# Side-chain replacements in an antibody against phosphoribosyl-AMP cyclohydrolase

Our target is phosphoribosyl-AMP cyclohydrolase from Methanothrix thermoacetophila.

Target sequence: MMSMVEIPEGKLIPAIAQDWKTGEVLMLAYINSIALSKTLETGVAHYWSRSRGKLWRKGESSGNEQIVKEILVDCDEDAILLKVEQKGGACHTGYRSCFYRTLDGRIVGKRIFDPDEVYKR

Starting antibody Fv, numbered sequentially along each chain: VH: QVQLVQSGAEVKKPGASVKVSCKASGYSLDFSYIHWVRQAPGQGLEWMGRIFPDFNEIKYAPRLQDRVTMTRDTSTSTVYMELSSLRSEDTAVYYCARRYFSDSPSERYGMYWGQGTTVTVSS VL: DVVMTQSPLSLPVTLGQPASISCKSSQSVVNLLGDNLLNWFQQRPGQSPRRLIYKGSNRSSGVPDRFSGSGSGTDFTLKISRVEAEDVGVYYCMQMLQTPSTFGQGTRLEIK

Co-folded model of the target and the binder:
Amino acid sequence: MMSMVEIPEGKLIPAIAQDWKTGEVLMLAYINSIALSKTLETGVAHYWSRSRGKLWRKGESSGNEQIVKEILVDCDEDAILLKVEQKGGACHTGYRSCFYRTLDGRIVGKRIFDPDEVYKR
Amino acid sequence: QVQLVQSGAEVKKPGASVKVSCKASGYSLDFSYIHWVRQAPGQGLEWMGRIFPDFNEIKYAPRLQDRVTMTRDTSTSTVYMELSSLRSEDTAVYYCARRYFSDSPSERYGMYWGQGTTVTVSS
Amino acid sequence: DVVMTQSPLSLPVTLGQPASISCKSSQSVVNLLGDNLLNWFQQRPGQSPRRLIYKGSNRSSGVPDRFSGSGSGTDFTLKISRVEAEDVGVYYCMQMLQTPSTFGQGTRLEIK
């Protein structure tokens, strides 16, 4: 049995959240050892904000939590895939997935909640 | 070395409230659960609840949830546990314990206890 | 609530001899990756508890190697290979997977 993968001190790696039932890719964020440890101990996804330098829990403001069902690592052990039960939408813009538009800007996702109603001041 | 320093001993009458502080001396409260655990004289340990100050994320033991309140002051690296409607069976030593989430491998699973605060409830 | 049951509750041991303490949980305490979220604490007379073992089998920093933890799922054991005088105290297991977190009743270790 392989040892649990550990993220080196000071390192951030990409973390992809994927709908555990549909396979839909929901978002990409970053994770360090602190965020991974908190995720493992609570069962809900936590990430590291590069811009704020802080831990954050997905759904902290909106209630749109990600209940983690399985965690996979890529072959080089430098990225993590979280298979999650996504409550509501993963994107603050109201979409189920943060990947809701093409590179040229065409909307291809469906909005599933009104962010103005969820993210009131 | 991380130290948790708790407030001093308290003597209270039944029906009163007590508020115990727990300060992380020399460190922030970032990335830490602070657990509260009590121990009645001659008895075992009882988990009362925990707070994750970063998010103000709090869980209470169901037996105590109606009487316990946990709060934080991140500017002073201090958390508080307040127990109301005190009874004689609340006489105990009250401990805070820090579960620290560290990026450092040697500290990644750190856990540290305060010195304890004796609360005596007597008429 | 997850009930943690320790045995024995009282453990007289001859100095230099081994000691073994059992802890059984009413439910599995294993997380997503197979980690046992089970701690062992030692409380010496008049002192705060200190953690000896985390995740069922890992010694905390500064804990002598005569202490070892084993087991998985619902059945866990703390062993002391050669009991020393400073090992007198009460030992608790604690699960931290489910809320509320819960402790065993404690095992009082004494030198006979």

Every structure and binding outcome here is a computer prediction, not a measurement.

## 1. Heavy-chain Asp103Ile

We begin in CDR-H3, where heavy-chain Asp103 hydrogen-bonds to the target's Ser33 and Gly10 backbone and rests against Glu9 and Ile34. With isoleucine there, predicted affinity falls sharply, so the starting design remains our parent sequence. The mutant has no reliable placement on the target, plausibly because a hydrocarbon side chain cannot make those hydrogen bonds.

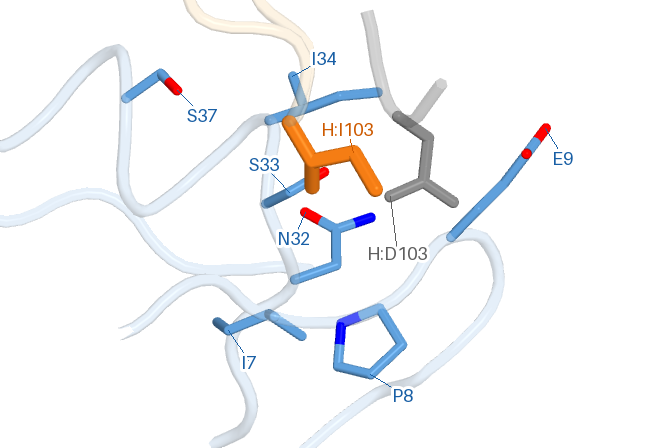
Heavy-chain Asp103Ile overlaid on the parent pose near target Glu9, Ser33 and Ile34, with the old side chain gray, the new one orange and target residues blue. Only one of the repeated predictions is pictured each time, with dashes for its possible hydrogen bonds; a bond that most other predictions lack is treated as absent in the text.

## 2. Heavy-chain Asp103Glu/Arg108Leu

Now the same aspartate, beside target Gly10 and Ser33, becomes glutamate, while leucine replaces heavy-chain Arg108, the salt-bridge partner of target Glu6. This mutant ranks far lower and is dropped. No dependable complex emerges. The longer acid may fit poorly, or the lost salt bridge may matter; we cannot separate the two.

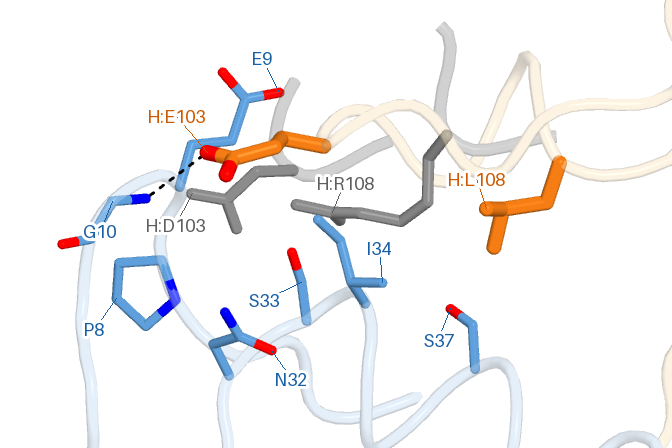
Heavy-chain Asp103Glu/Arg108Leu, with target Glu9, Gly10, Ser33 and Ile34.

## 3. Heavy-chain Phe31Asn/Phe55Asp

Next, two heavy-chain rings give way to polar groups. Phe31, in CDR-H1, touches target Ile34, Trp48 and Leu55. Phe55, in CDR-H2, lies against target His46, Leu55, Trp56, Arg57 and Glu60.

Predicted affinity rises, and both replacements enter the parent sequence. Asn31 keeps only the Ile34 contact. Asp55 forms a salt bridge with target Arg57, which loses its bridge to heavy-chain Glu57. The new pairing may outweigh both the lost packing and the nearby negative charge of target Glu60, although neither replacement is tested alone.

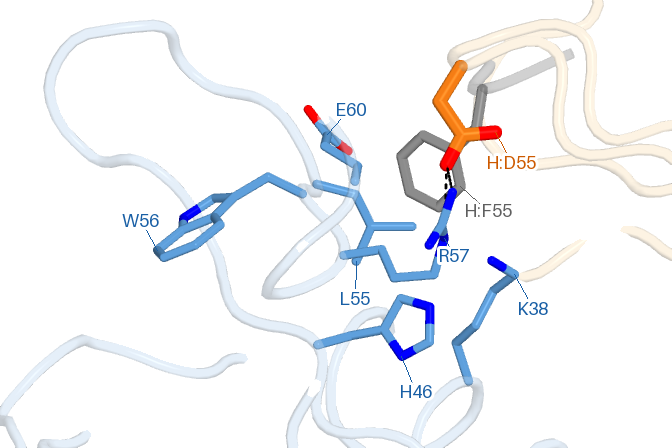
Heavy-chain Phe55Asp, with target His46, Leu55, Trp56, Arg57 and Glu60.

## 4. Heavy-chain Arg108Ser/light-chain Asn31Phe

Heavy-chain Arg108, remember, pairs with target Glu6. Light-chain Asn31, in CDR-L1, hydrogen-bonds to the backbone of target Leu40. Replacing them with serine and phenylalanine is predicted to be strongly deleterious, so we keep the parent sequence. The mutant's placement is uncertain, perhaps because two polar anchors disappear at once.

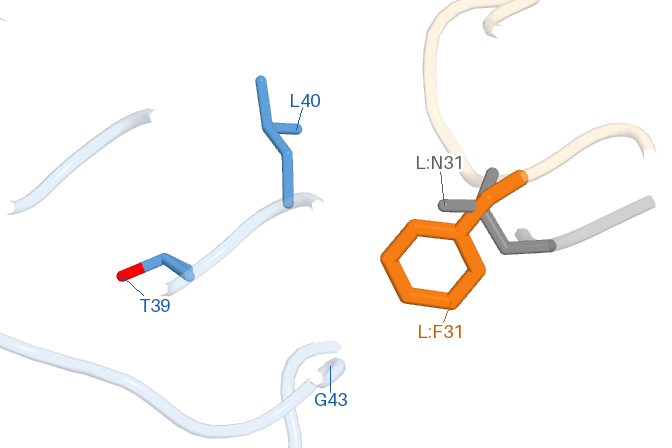
Light-chain Asn31Phe beside target Thr39, Leu40 and Gly43.

## 5. Heavy-chain Arg99Asn

Heavy-chain Arg99, in CDR-H3, makes a salt bridge with target Glu41. What happens with asparagine? Predicted affinity decreases steeply, and arginine stays. Asn99 only grazes Glu41, which suggests that this position needs arginine's reach, its positive charge, or both.

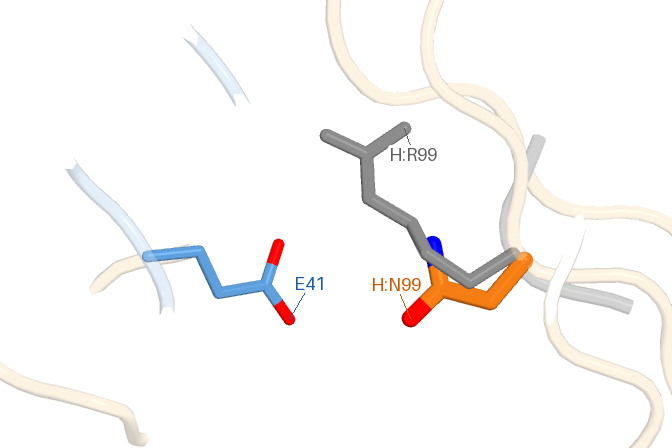
Heavy-chain Arg99Asn and target Glu41.

## 6. Light-chain Asp35Val

Back in CDR-L1, valine replaces light-chain Asp35, which just brushes target Met4 and Leu40. The mutant ranks higher and becomes the parent sequence.

Val35 settles against Leu40. Nearby, light-chain Leu33 gains contacts with target Val68 and Glu70, while light-chain Leu32 loosens from target Lys69. A nonpolar side chain probably suits this hydrophobic patch better than a carboxylate, which is costly to take out of water.

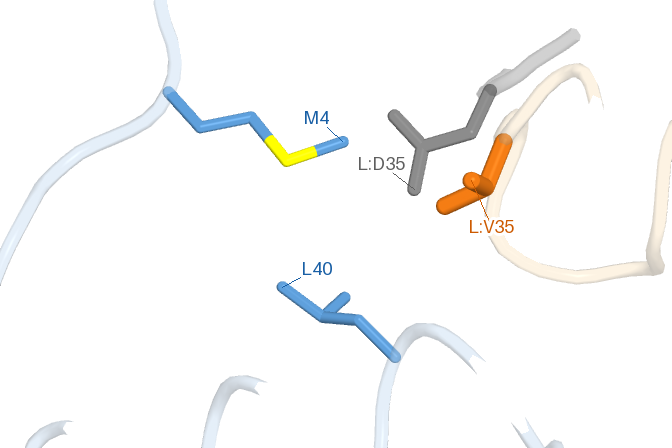
Light-chain Asp35Val beside target Met4 and Leu40.

## 7. Heavy-chain Phe52Tyr/Asp103Asn

Here we add a hydroxyl to heavy-chain Phe52, which leans from CDR-H2 onto target Lys38 and Leu55. We also turn heavy-chain Asp103, the partner of target Gly10 and Ser33, into an amide. The result is far inferior by the score and is set aside. It yields no trustworthy pose. Position 103 may need its charge, or the hydroxyl may crowd the interface.

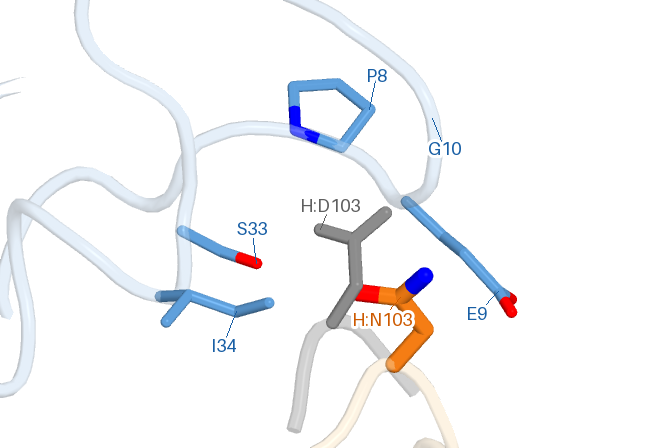
Heavy-chain Asp103Asn overlaid on the parent pose, with target Glu9, Gly10, Ser33 and Ile34.

## 8. Heavy-chain Phe52Ile/Ser104Gly

This time the ring against target Lys38 and Leu55 becomes isoleucine, and glycine replaces heavy-chain Ser104, a CDR-H3 residue that skims target Glu9. Predicted affinity falls a long way, and neither replacement is kept.

The antibody is modelled in a different pose, with Ile52 faintly touching target Arg111 and Asp114, and Gly104 just reaching target Gly105. Losing the flat ring, loosening the loop, or both could unsettle the original arrangement.

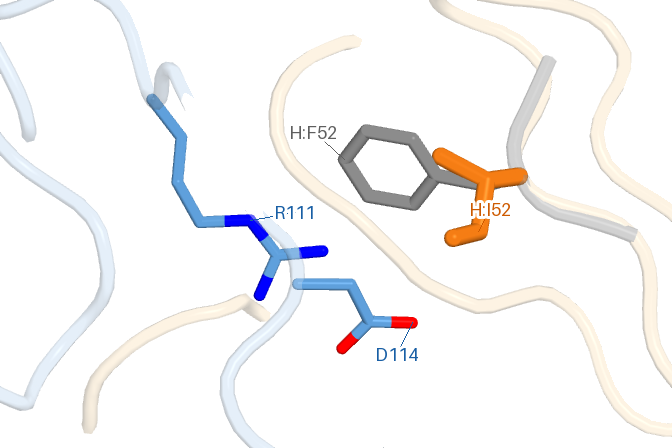
Heavy-chain Phe52Ile near target Arg111 and Asp114, with the parent antibody overlaid on the mutant's pose.

## 9. Heavy-chain Ser104His

Let us stay with heavy-chain Ser104 and its glancing contact with target Glu9, and put in histidine. The replacement is predicted to be neutral, leaving the parent sequence unchanged. The larger ring does lie against Glu9, so notice that added contact need not bring a predicted gain.

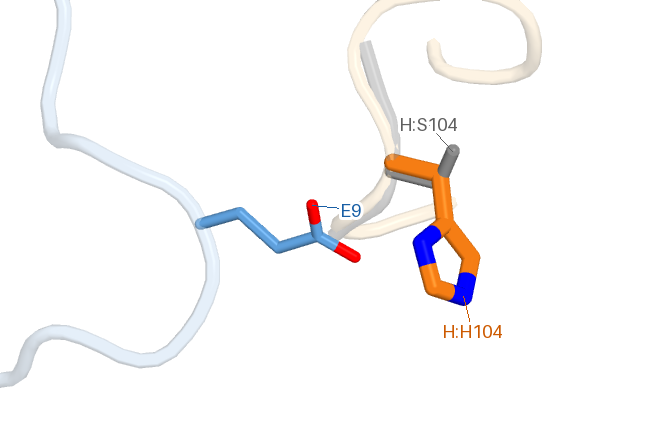
Heavy-chain Ser104His next to target Glu9.

## 10. Heavy-chain Phe101Glu

Heavy-chain Phe101, in CDR-H3, covers Ser37, Lys38 and Glu41 on a target helix. With glutamate in its place, the mutant ranks much lower and is discarded. We get no credible complex to inspect. Presumably the broad ring is missed, and repulsion from Glu41 may offset any attraction to Lys38.

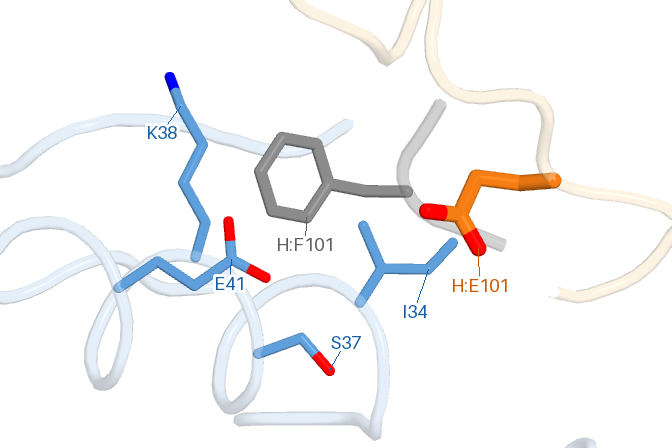
Heavy-chain Phe101Glu overlaid on the parent pose, with target Ile34, Ser37, Lys38 and Glu41.

## 11. Heavy-chain Ser104His/light-chain Leu32Val

Histidine again replaces the serine near target Glu9, now alongside valine for light-chain Leu32, a CDR-L1 residue in marginal contact with target Val68 and Lys69. Together they are predicted to be beneficial, and both join the parent sequence.

His104 rests on Glu9, while Val32 stays as peripheral as the leucine. Since histidine alone is neutral, valine seems to make the difference, by itself or in combination. The contacts do not tell us why.

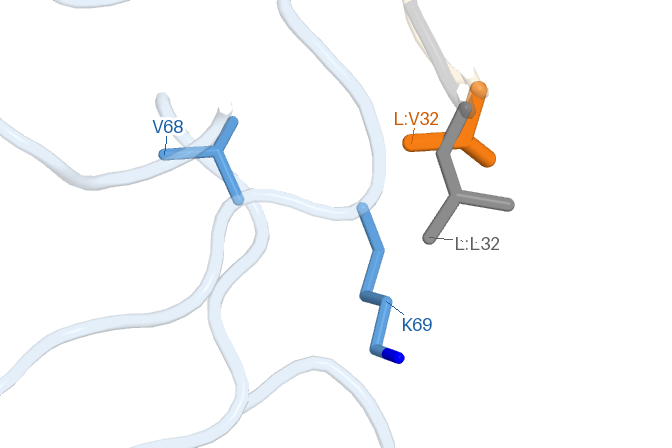
Light-chain Leu32Val, with target Val68 and Lys69.

## 12. Heavy-chain Tyr33Lys/Pro105Leu

Heavy-chain Tyr33, in CDR-H1, meets target Lys38 and Thr42, and heavy-chain Pro105, in CDR-H3, meets target Glu9. When they become lysine and leucine, predicted affinity decreases greatly, and the parent sequence stands.

The pose changes: Lys33 forms salt bridges with target Asp114 and Asp116, and Leu105 touches target Tyr119. At the original site, lysine might be repelled by Lys38, and losing proline might reshape the loop.

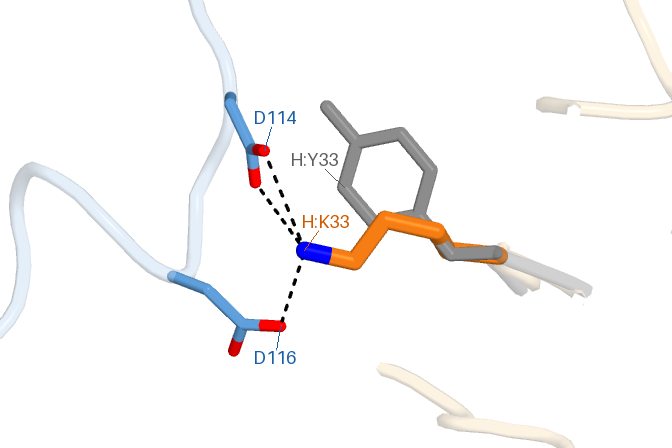
Heavy-chain Tyr33Lys near target Asp114 and Asp116, with the parent antibody overlaid on the mutant's pose.

## 13. Heavy-chain Phe101Tyr/Ser102Asp

Now the ring over target Ser37, Lys38 and Glu41 gains a hydroxyl. Its neighbour, heavy-chain Ser102, which hardly reaches target Ser33 and Ile34, becomes an acid. This pair is predicted to be severely deleterious and is not carried forward. With no well-defined pose, we can only suggest that the hydroxyl or the extra charge is poorly accommodated against the helix.

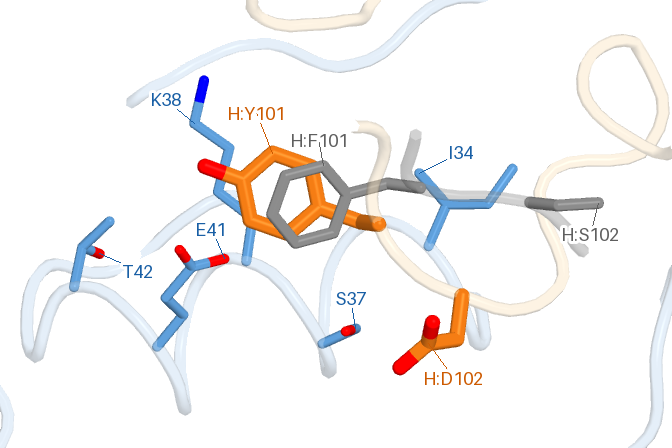
Heavy-chain Phe101Tyr/Ser102Asp, with target Ile34, Ser37, Lys38, Glu41 and Thr42.

## 14. Heavy-chain Glu57Asp

Heavy-chain Glu57, in CDR-H2, has only a faint contact with target Arg57. Shortening it to aspartate leaves predicted affinity about the same, and we retain glutamate.

Asp57 makes no consistent target contact, but CDR-H3 contacts shift. Heavy-chain Asp103 loses target Ser33 and Ile34 and sits near the like charge of Glu9, which heavy-chain His104 no longer covers. Heavy-chain Arg108 and Tyr109 gain hydrogen bonds to target Ser33 and Ser37, respectively. These changes may roughly cancel.

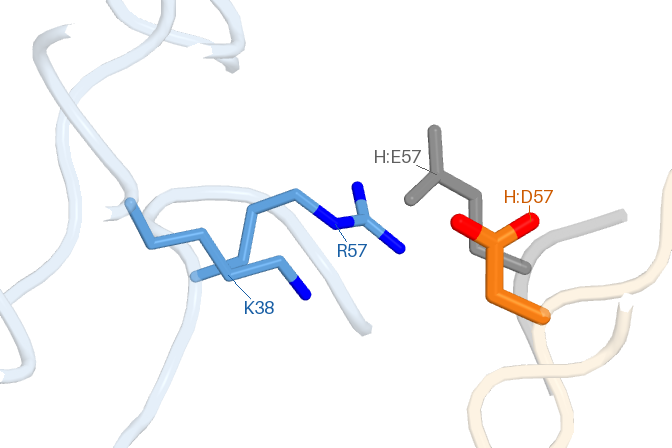
Heavy-chain Glu57Asp, with target Lys38 and Arg57.

## 15. Heavy-chain Phe52Tyr/Asp103Ser

Tyrosine again replaces the phenylalanine on target Lys38 and Leu55, while serine replaces the aspartate bonded to target Gly10 and Ser33. By the score, this mutant is far inferior to the parent sequence, which we keep. Its position on the target is unresolved. Serine may lack the necessary reach or charge, but tyrosine is never tested alone and could also contribute.

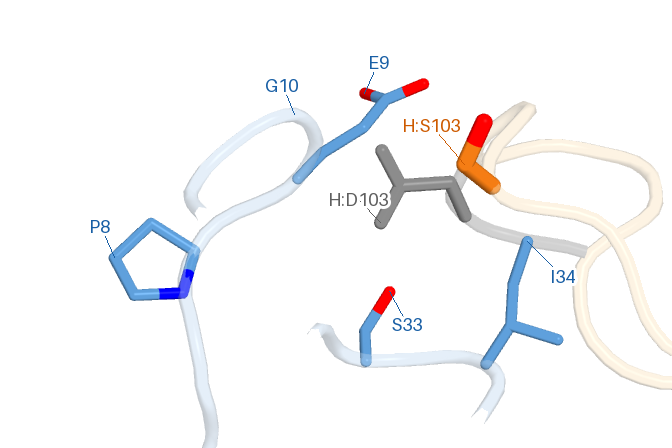
Heavy-chain Asp103Ser, with target Glu9, Gly10, Ser33 and Ile34.

## What this target wants from a binder

The best design overall is mutant 11, carrying heavy-chain Phe31Asn/Phe55Asp/Ser104His and light-chain Leu32Val/Asp35Val. It ranks far higher than the start, and its interface is predicted with moderate confidence.

Its sequence is: VH: QVQLVQSGAEVKKPGASVKVSCKASGYSLDNSYIHWVRQAPGQGLEWMGRIFPDDNEIKYAPRLQDRVTMTRDTSTSTVYMELSSLRSEDTAVYYCARRYFSDHPSERYGMYWGQGTTVTVSS VL: DVVMTQSPLSLPVTLGQPASISCKSSQSVVNVLGVNLLNWFQQRPGQSPRRLIYKGSNRSSGVPDRFSGSGSGTDFTLKISRVEAEDVGVYYCMQMLQTPSTFGQGTRLEIK

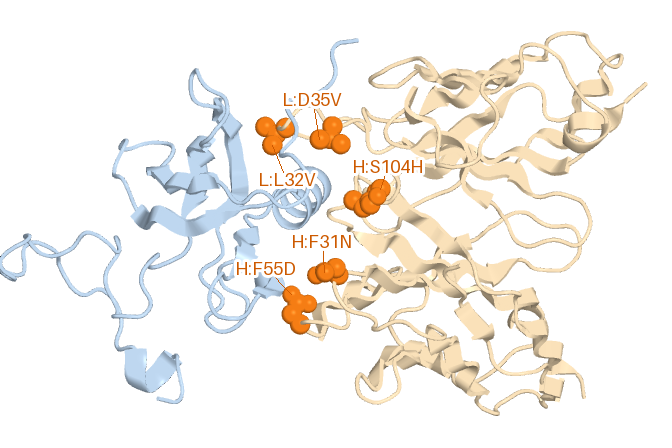
The whole final complex, with the target pale blue, the antibody pale orange and side chains that differ from the start as orange spheres.

So what should we take away? In heavy-chain CDR-H3, the predictions favor a long, positive side chain at 99 for target Glu41, phenylalanine at 101 against the helix, and aspartate at 103 by the target's Gly10 backbone. Single replacements support each of these. They also favor keeping heavy-chain Tyr33 and Phe52 around target Lys38, along with heavy-chain Pro105 and Arg108 and light-chain Asn31, though that evidence comes only from double mutants.

Around this core, the predictions favor heavy-chain Asn31 together with an aspartate at 55 facing target Arg57, a small hydrophobic residue at light-chain 35 against target Leu40, and light-chain Val32 paired with heavy-chain His104. They argue against removing the polar anchors of CDR-H3, putting an acid in place of its Phe101 ring, or assuming that a new contact is a gain in itself.